Biochemist: The target is a DUF3467 domain-containing protein, with this sequence: MPEEKEIPEVYSDQFMISGGPYGVLMNLNKSPVEPGPGKVPSTVARVWMSYEHAKMVAFMLCRHIKKMESDGGISFPVPSKVLSSLGIGLEDWEAFWKSPPEFRG

The starting minibinder has this sequence: MKEELDIIIFMNSGDEHGFLFASSAKITVDENLDETLDKQIEEWKEKVREEFKEVVPDELSEEDKEYYLEQVLAMAEQAKEIVYEWKEELQ

Predicted starting complex, target first:
């Protein structure tokens, strides 16, 4: 085995998440390299996670993003129509993202 | 025997335009999947077409709008493969 095993680096600008009774599948997709008629996204990775694992990934990612917005004084907005297509209420969205990951009085 | 899969698609168009698209569907998986999946996906594609119109920037050319629409519709079509992947894992 002369070739070393490398960790793939993937670029992803589209994804699909599906959840069933036992866990979560995340398909990481990439836009076509050359745009054009009939060109479709390719799946570059599939990541299977238990719900417990996915829960921790989601929490840690949310924690990092909340810190970036809070400490940097910046915002990563999502349009309300995108939220509504997912059934997410604006009040719930704002409450989730404005709460600190940990709160100290 | 009868399961529902929650499937979400998400696209970021890139930095220069900065628009986002998302859609979700619940896909029923049961013993009749081979007969019902195409209809469920076509219904989701129609929902995607409606949702896309609400978020796509008006300033994009019609060609670019169709390009991005094709991307999100292709993801909804790819869900057929994902549904069967889940069915296999449930076995």

Structural biologist: Every structure and outcome we discuss is predicted, with no binding measurements behind it.

Biochemist: Is binding to the target diminished when the binder carries I8P and W86Q?

Structural biologist: Yes, predicted binding is diminished, and the starting design stays. Originally, binder I8 in the first strand makes a backbone hydrogen bond with target I17. Binder W86, in the second helix, hydrogen-bonds to target S18 and rests against G19, G20, G23, V24, L25 and W48. The candidate cannot be placed reliably on the target. Proline lacks the amide hydrogen used in strand pairing, and glutamine cannot cover as much surface as tryptophan, so either could be responsible.

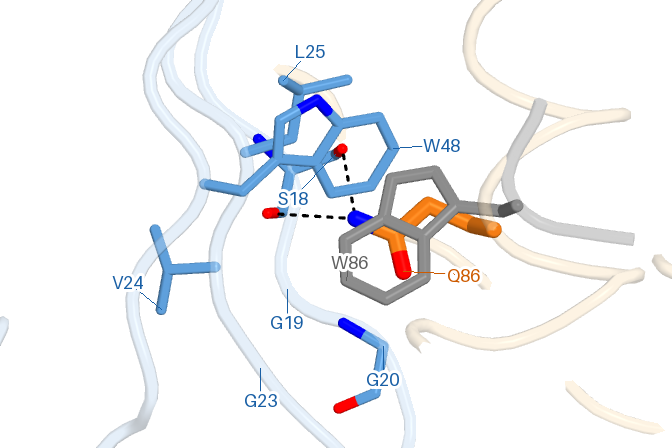
W86Q near target S18, G19, G20, G23, V24, L25 and W48, with the old side chain gray, the new one orange and target residues blue. Only one of the repeated predictions is pictured each time, with dashes for its possible hydrogen bonds; some don't hold up in repeat predictions, and the text doesn't count them.

Biochemist: How does L5A, D6N and E89K stack up against the best design so far?

Structural biologist: Behind it in predicted binding. Beforehand, binder L5 grazes target G19 and G20, binder D6 pairs with the backbone of target G19, and binder E89 lies against target W48. No dependable arrangement emerges afterwards, so the contacts cannot identify the cause.

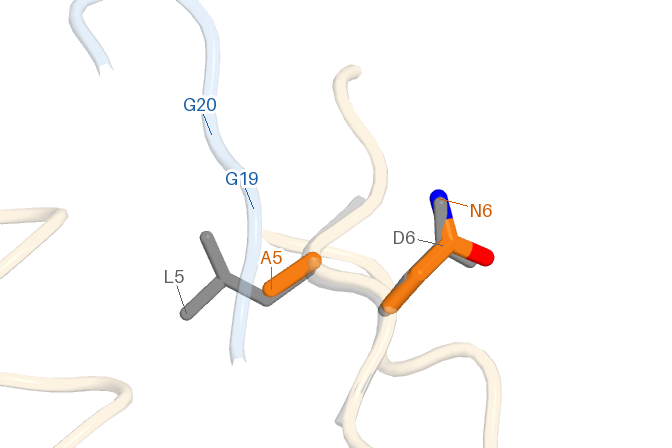
D6N and L5A beside target G19 and G20.

Biochemist: Are I7E, E51Q and E89P together favourable or unfavourable?

Structural biologist: Neither; the prediction looks neutral, so they are not kept. Binder position 7 shifts from target S18 to M16, binder Q51 adds a hydrogen bond to the backbone of target S85, and the proline loses target W48. Strand pairing with target F15 and G19 also goes, while binder M75 gains contacts. The gains and losses may offset each other.

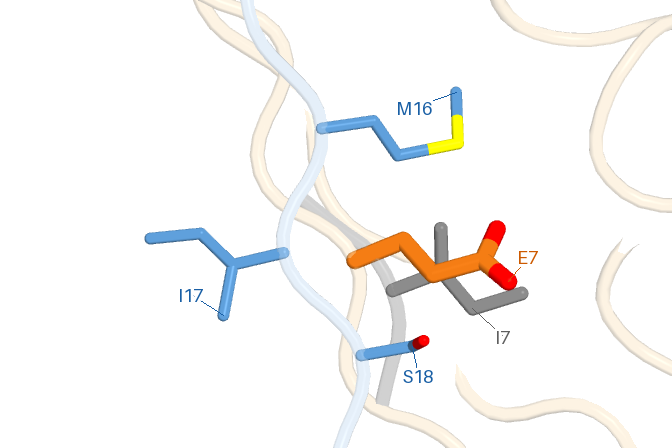
I7E with target M16, I17 and S18.

Biochemist: Would L20G, E70K and I82Q make the binder better?

Structural biologist: Probably not; predicted binding looks unchanged. The glycine trades contact with target V78 and P79 for a backbone hydrogen bond to S85, and the lysine loses the bond to target G38. Binder Q82 stays against target M16 and N27 and hydrogen-bonds to S18, N27 and the L25 backbone, suggesting that a polar group fits here. Elsewhere, binder N12 and A22 lose their hydrogen bonds.

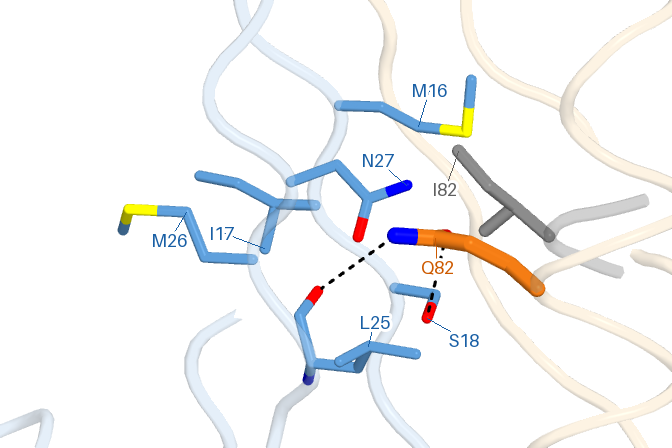
I82Q among target M16, S18, L25 and N27.

Biochemist: With Q71Y, Q78Y and W86T, would you call the binder stronger or weaker?

Structural biologist: Weaker, as modelled, with no trustworthy placement. Originally, binder Q71 touches target P32 and P41, and binder Q78 hydrogen-bonds to target N29 and the P41 backbone. Tyrosines might crowd that area, while threonine is much too small to replace the broad ring of binder W86.

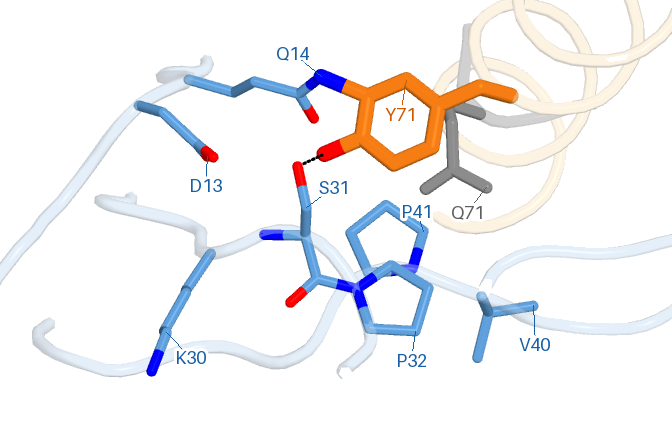
Q71Y near target Q14, P32, V40 and P41.

Biochemist: Does combining D6Y, M11L and E89A favour or disfavour binding?

Structural biologist: It is predicted to do neither. Binder Y6 keeps the bond to target G19, which runs between backbones and needs no particular side chain. Binder L11 meets target Q14 as methionine does. The alanine loses target W48, apparently at little cost.

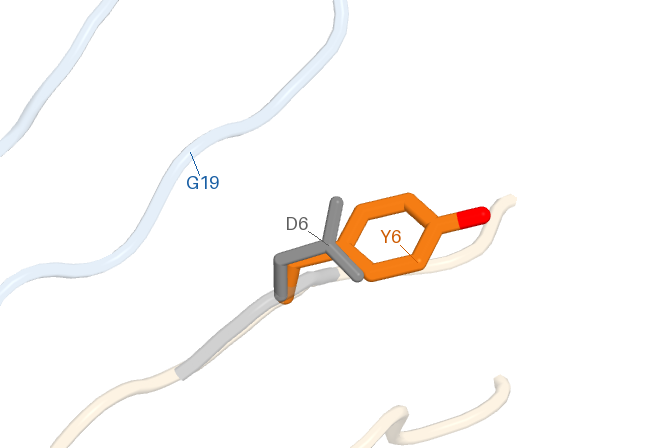
D6Y beside target G19.

Biochemist: Is binding diminished with E70N and Q78T?

Structural biologist: No, it is undiminished in the prediction. The hydrogen bonds to target G38, N29 and P41 disappear, and binder T78 leans on target M16 instead. Those bonds may contribute little because water can satisfy the same groups.

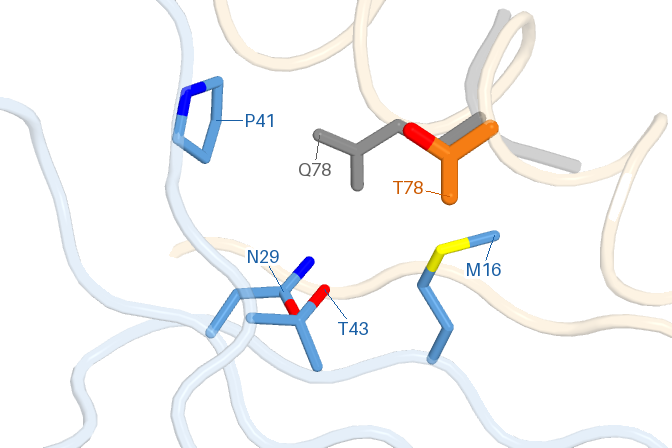
Q78T with target M16, N29, P41 and T43.

Biochemist: How does A22L with E85D compare with the best design so far?

Structural biologist: Roughly level in computed binding. Binder L22, in the second strand, still touches target L86 but loses the backbone bond to S85. Binder D85, although shorter than glutamate, keeps the salt bridge with target R46.

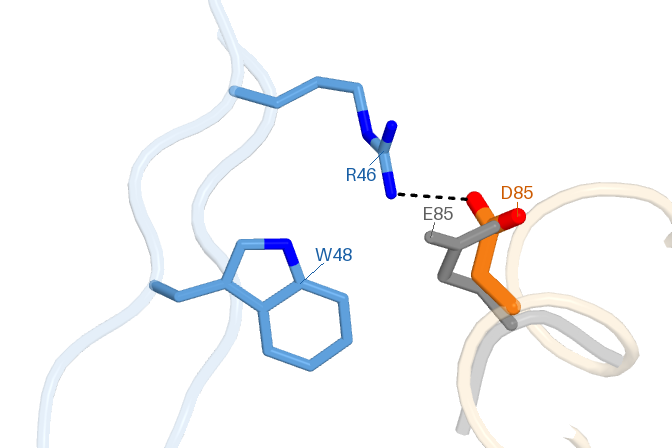
E85D near target R46 and W48.

Biochemist: Is E3S with E51I favourable or unfavourable?

Structural biologist: Neither; the predicted effect is neutral. Binder E3 only brushes target P21, so serine has little to lose. In the binder's first helix, I51 sits against target S85 as glutamate does, suggesting that this contact needs no charge.

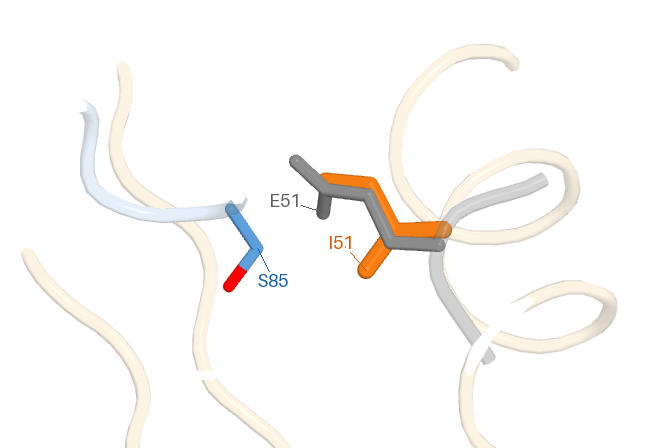
E51I beside target S85.

Biochemist: Would F21L, S23E and E54T improve the binder?

Structural biologist: Probably not; modelled binding looks unchanged. Binder position 21 keeps its glancing contact with target V82, while position 23 loses its faint touch on target S85 and L86. Binder T54 replaces the salt bridge to target K81 with a backbone hydrogen bond, so that charge pair seems dispensable.

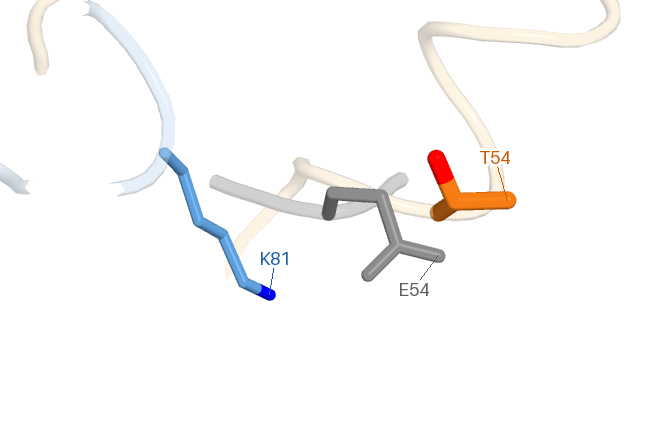
E54T beside target K81.

Biochemist: Would D6S and Y67F give a stronger or weaker binder?

Structural biologist: Neither; expected binding is comparable to before. Binder S6 preserves the backbone bond with target G19. Binder F67 still lies against target P32 and P35, consistent with the prolines being served by the aromatic ring without its hydroxyl.

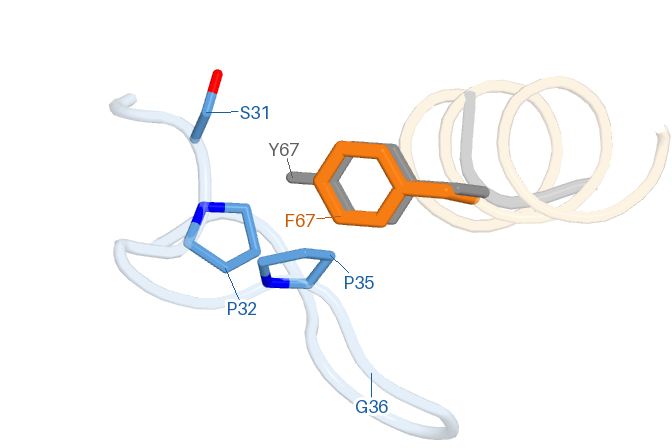
Y67F with target S31, P32, P35 and G36.

Biochemist: Does I7L with W86H favour or disfavour binding?

Structural biologist: It disfavours predicted binding. Binder I7 and W86 both originally touch target S18, but this candidate has no reliable bound arrangement. Histidine may be too small and polar for the glycine-rich target patch that tryptophan covers. Glutamine and threonine there also accompany losses, which implicates binder W86, although it never changes alone.

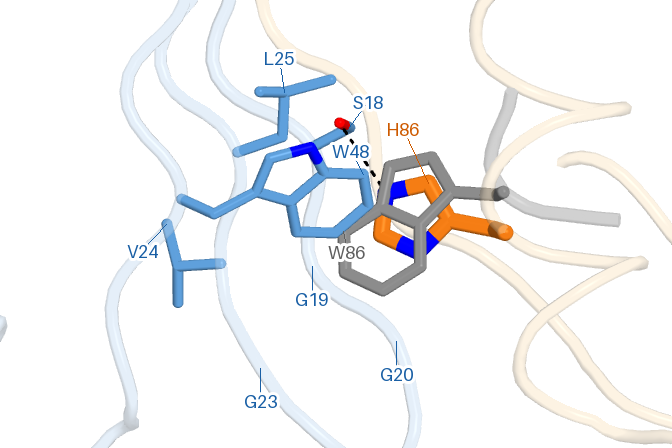
W86H near target S18, G19, G20, G23, V24, L25 and W48.

Biochemist: Is binding diminished with E70K, M75R and E89F?

Structural biologist: Yes, the prediction has it diminished, and the placement is uncertain. E70K is tolerated in an earlier candidate, which points toward the other substitutions. Binder M75 normally nestles against target Q14 and M16, where arginine could bury a charge. Phenylalanine might also fit poorly beside target W48.

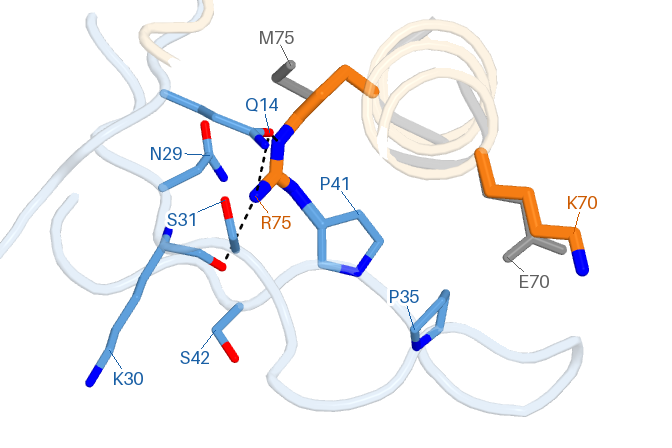
M75R and E70K near target Q14, N29, P35 and P41.

Biochemist: How does I9F, N12E and E51D stack up?

Structural biologist: Far ahead in predicted binding, and it becomes the best design so far. Binder F9 offers target M16 an aromatic ring, often a good partner for methionine. Binder E12 keeps its backbone bond to target D13 and now also rests against it, despite their like charges. Binder D51 still meets target S85. Elsewhere, binder I7 gains target M16 and binder M75 gains target P41, while binder L20, A22 and Y67 lose some contact. A snugger fit around target M16 is plausible, but no substitution can take sole credit.

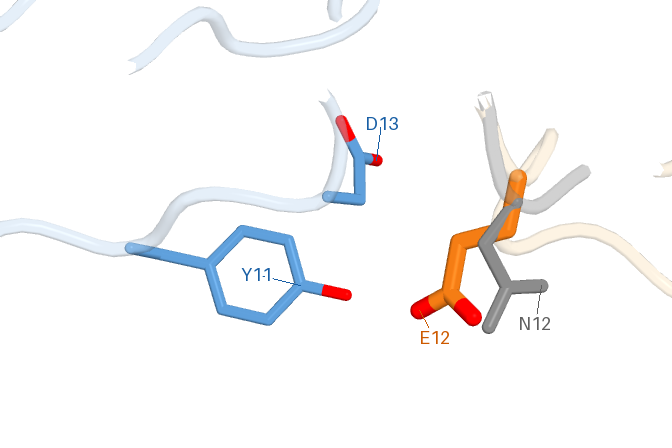
N12E beside target Y11 and D13.

Biochemist: On that new background, are G14K, F19P and E85L favourable or unfavourable?

Structural biologist: Neither; they are predicted to be neutral and are dropped. The binder's loop residue K14 only skims target D13, S31 and P32, and binder position 19 has no lasting contact either way. Binder L85 gives up the salt bridge to target R46 but lies against both R46 and W48, possibly an even trade.

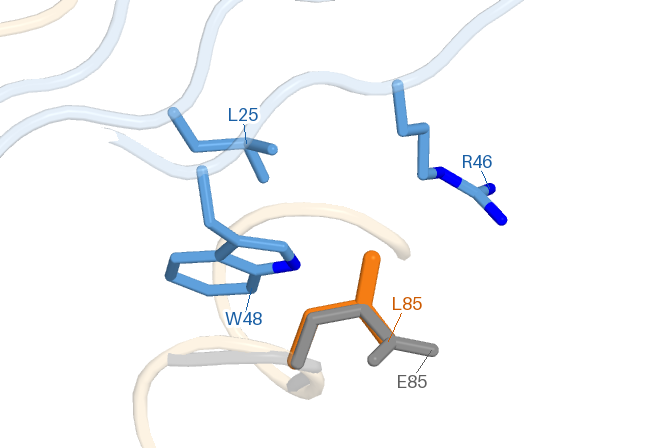
E85L with target L25, R46 and W48.

Biochemist: Would D6S, I8L and E12M make the binder better?

Structural biologist: Probably not; predicted binding looks worse, although their backbone bonds all survive. Binder L8 keeps target I17 and L86 and adds F15, while binder M12 no longer rests against target D13. D6S is tolerated earlier, so the cost may come from losing the glutamate or from leucine's weaker preference for strands. The contacts do not settle it.

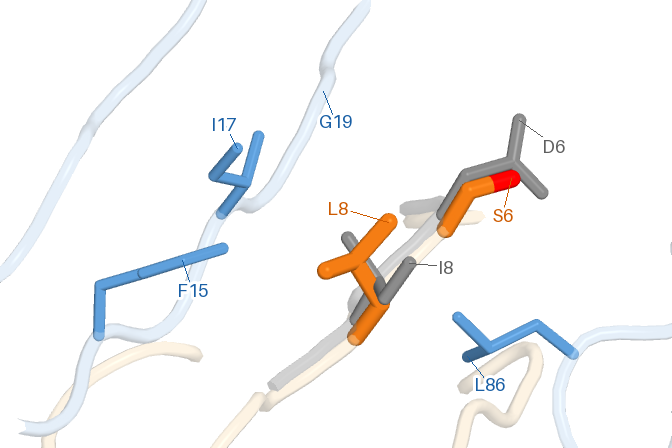
I8L and D6S with target F15, I17, G19 and L86.

Biochemist: With V83A and E85L, is the binder stronger or weaker?

Structural biologist: Stronger, as predicted, and both are kept. Binder L85 again swaps the salt bridge for nonpolar contact with target R46 and W48, and binder position 83 has no persistent target contact before or after. Binder M75 loses target M16, and binder Q78 its bond to target P41. Since E85L also appears in a neutral candidate, the contacts do not explain the gain. Alanine might let the helix settle differently.

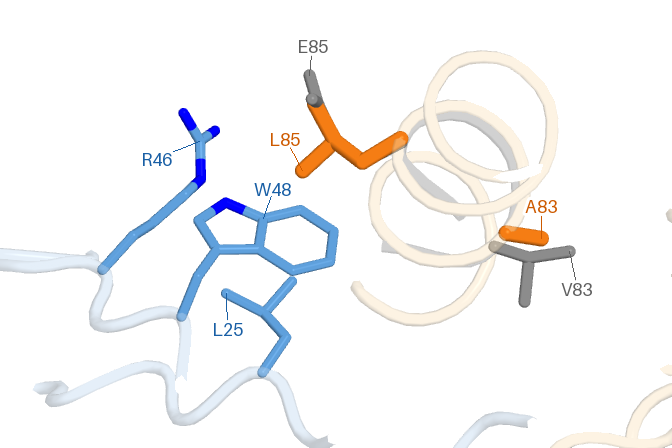
E85L and V83A with target L25, R46 and W48.

Biochemist: Which design is best overall?

Structural biologist: The one carrying I9F, N12E, E51D, V83A and E85L. It has a confidently modelled interface and is predicted to bind far better than the start. Its sequence is: MKEELDIIFFMESGDEHGFLFASSAKITVDENLDETLDKQIEEWKEKVREDFKEVVPDELSEEDKEYYLEQVLAMAEQAKEIAYLWKEELQ

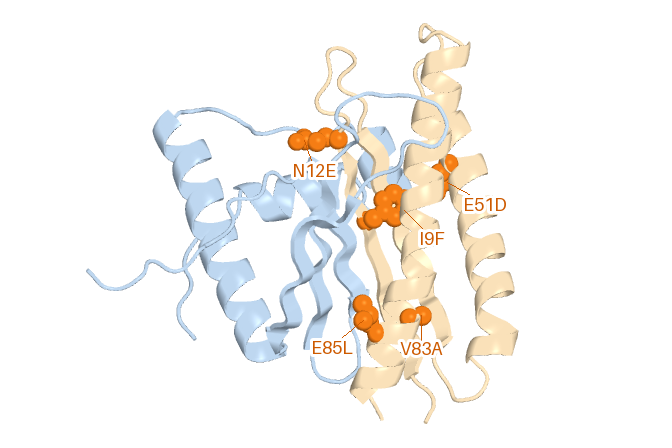
The whole final complex, with the target pale blue, the binder pale orange and side chains that differ from the start as orange spheres.

Biochemist: What does this target want from a binder?

Structural biologist: The predictions favour a strand whose positions 6, 8, 10 and 12 pair with the backbone of target G19, I17, F15 and D13. Binder position 6 accepts quite different side chains, while the best combination has isoleucine at 8, an aromatic ring at 9 against target M16, and glutamate at 12.

On the binder's second helix, they favour tryptophan at 86 over the target's glycine-rich patch, methionine at 75 and a ring at 67 against the target's proline-rich loop. Leucine at 85, beside target R46 and W48, does well together with alanine at 83. The polar contacts of binder positions 54, 70 and 78 look replaceable.

The changes to avoid, all inferred from combined substitutions, are a smaller residue at binder position 86, proline within the pairing strand, and possibly a positive charge at 75 or bulky rings at 71 and 78.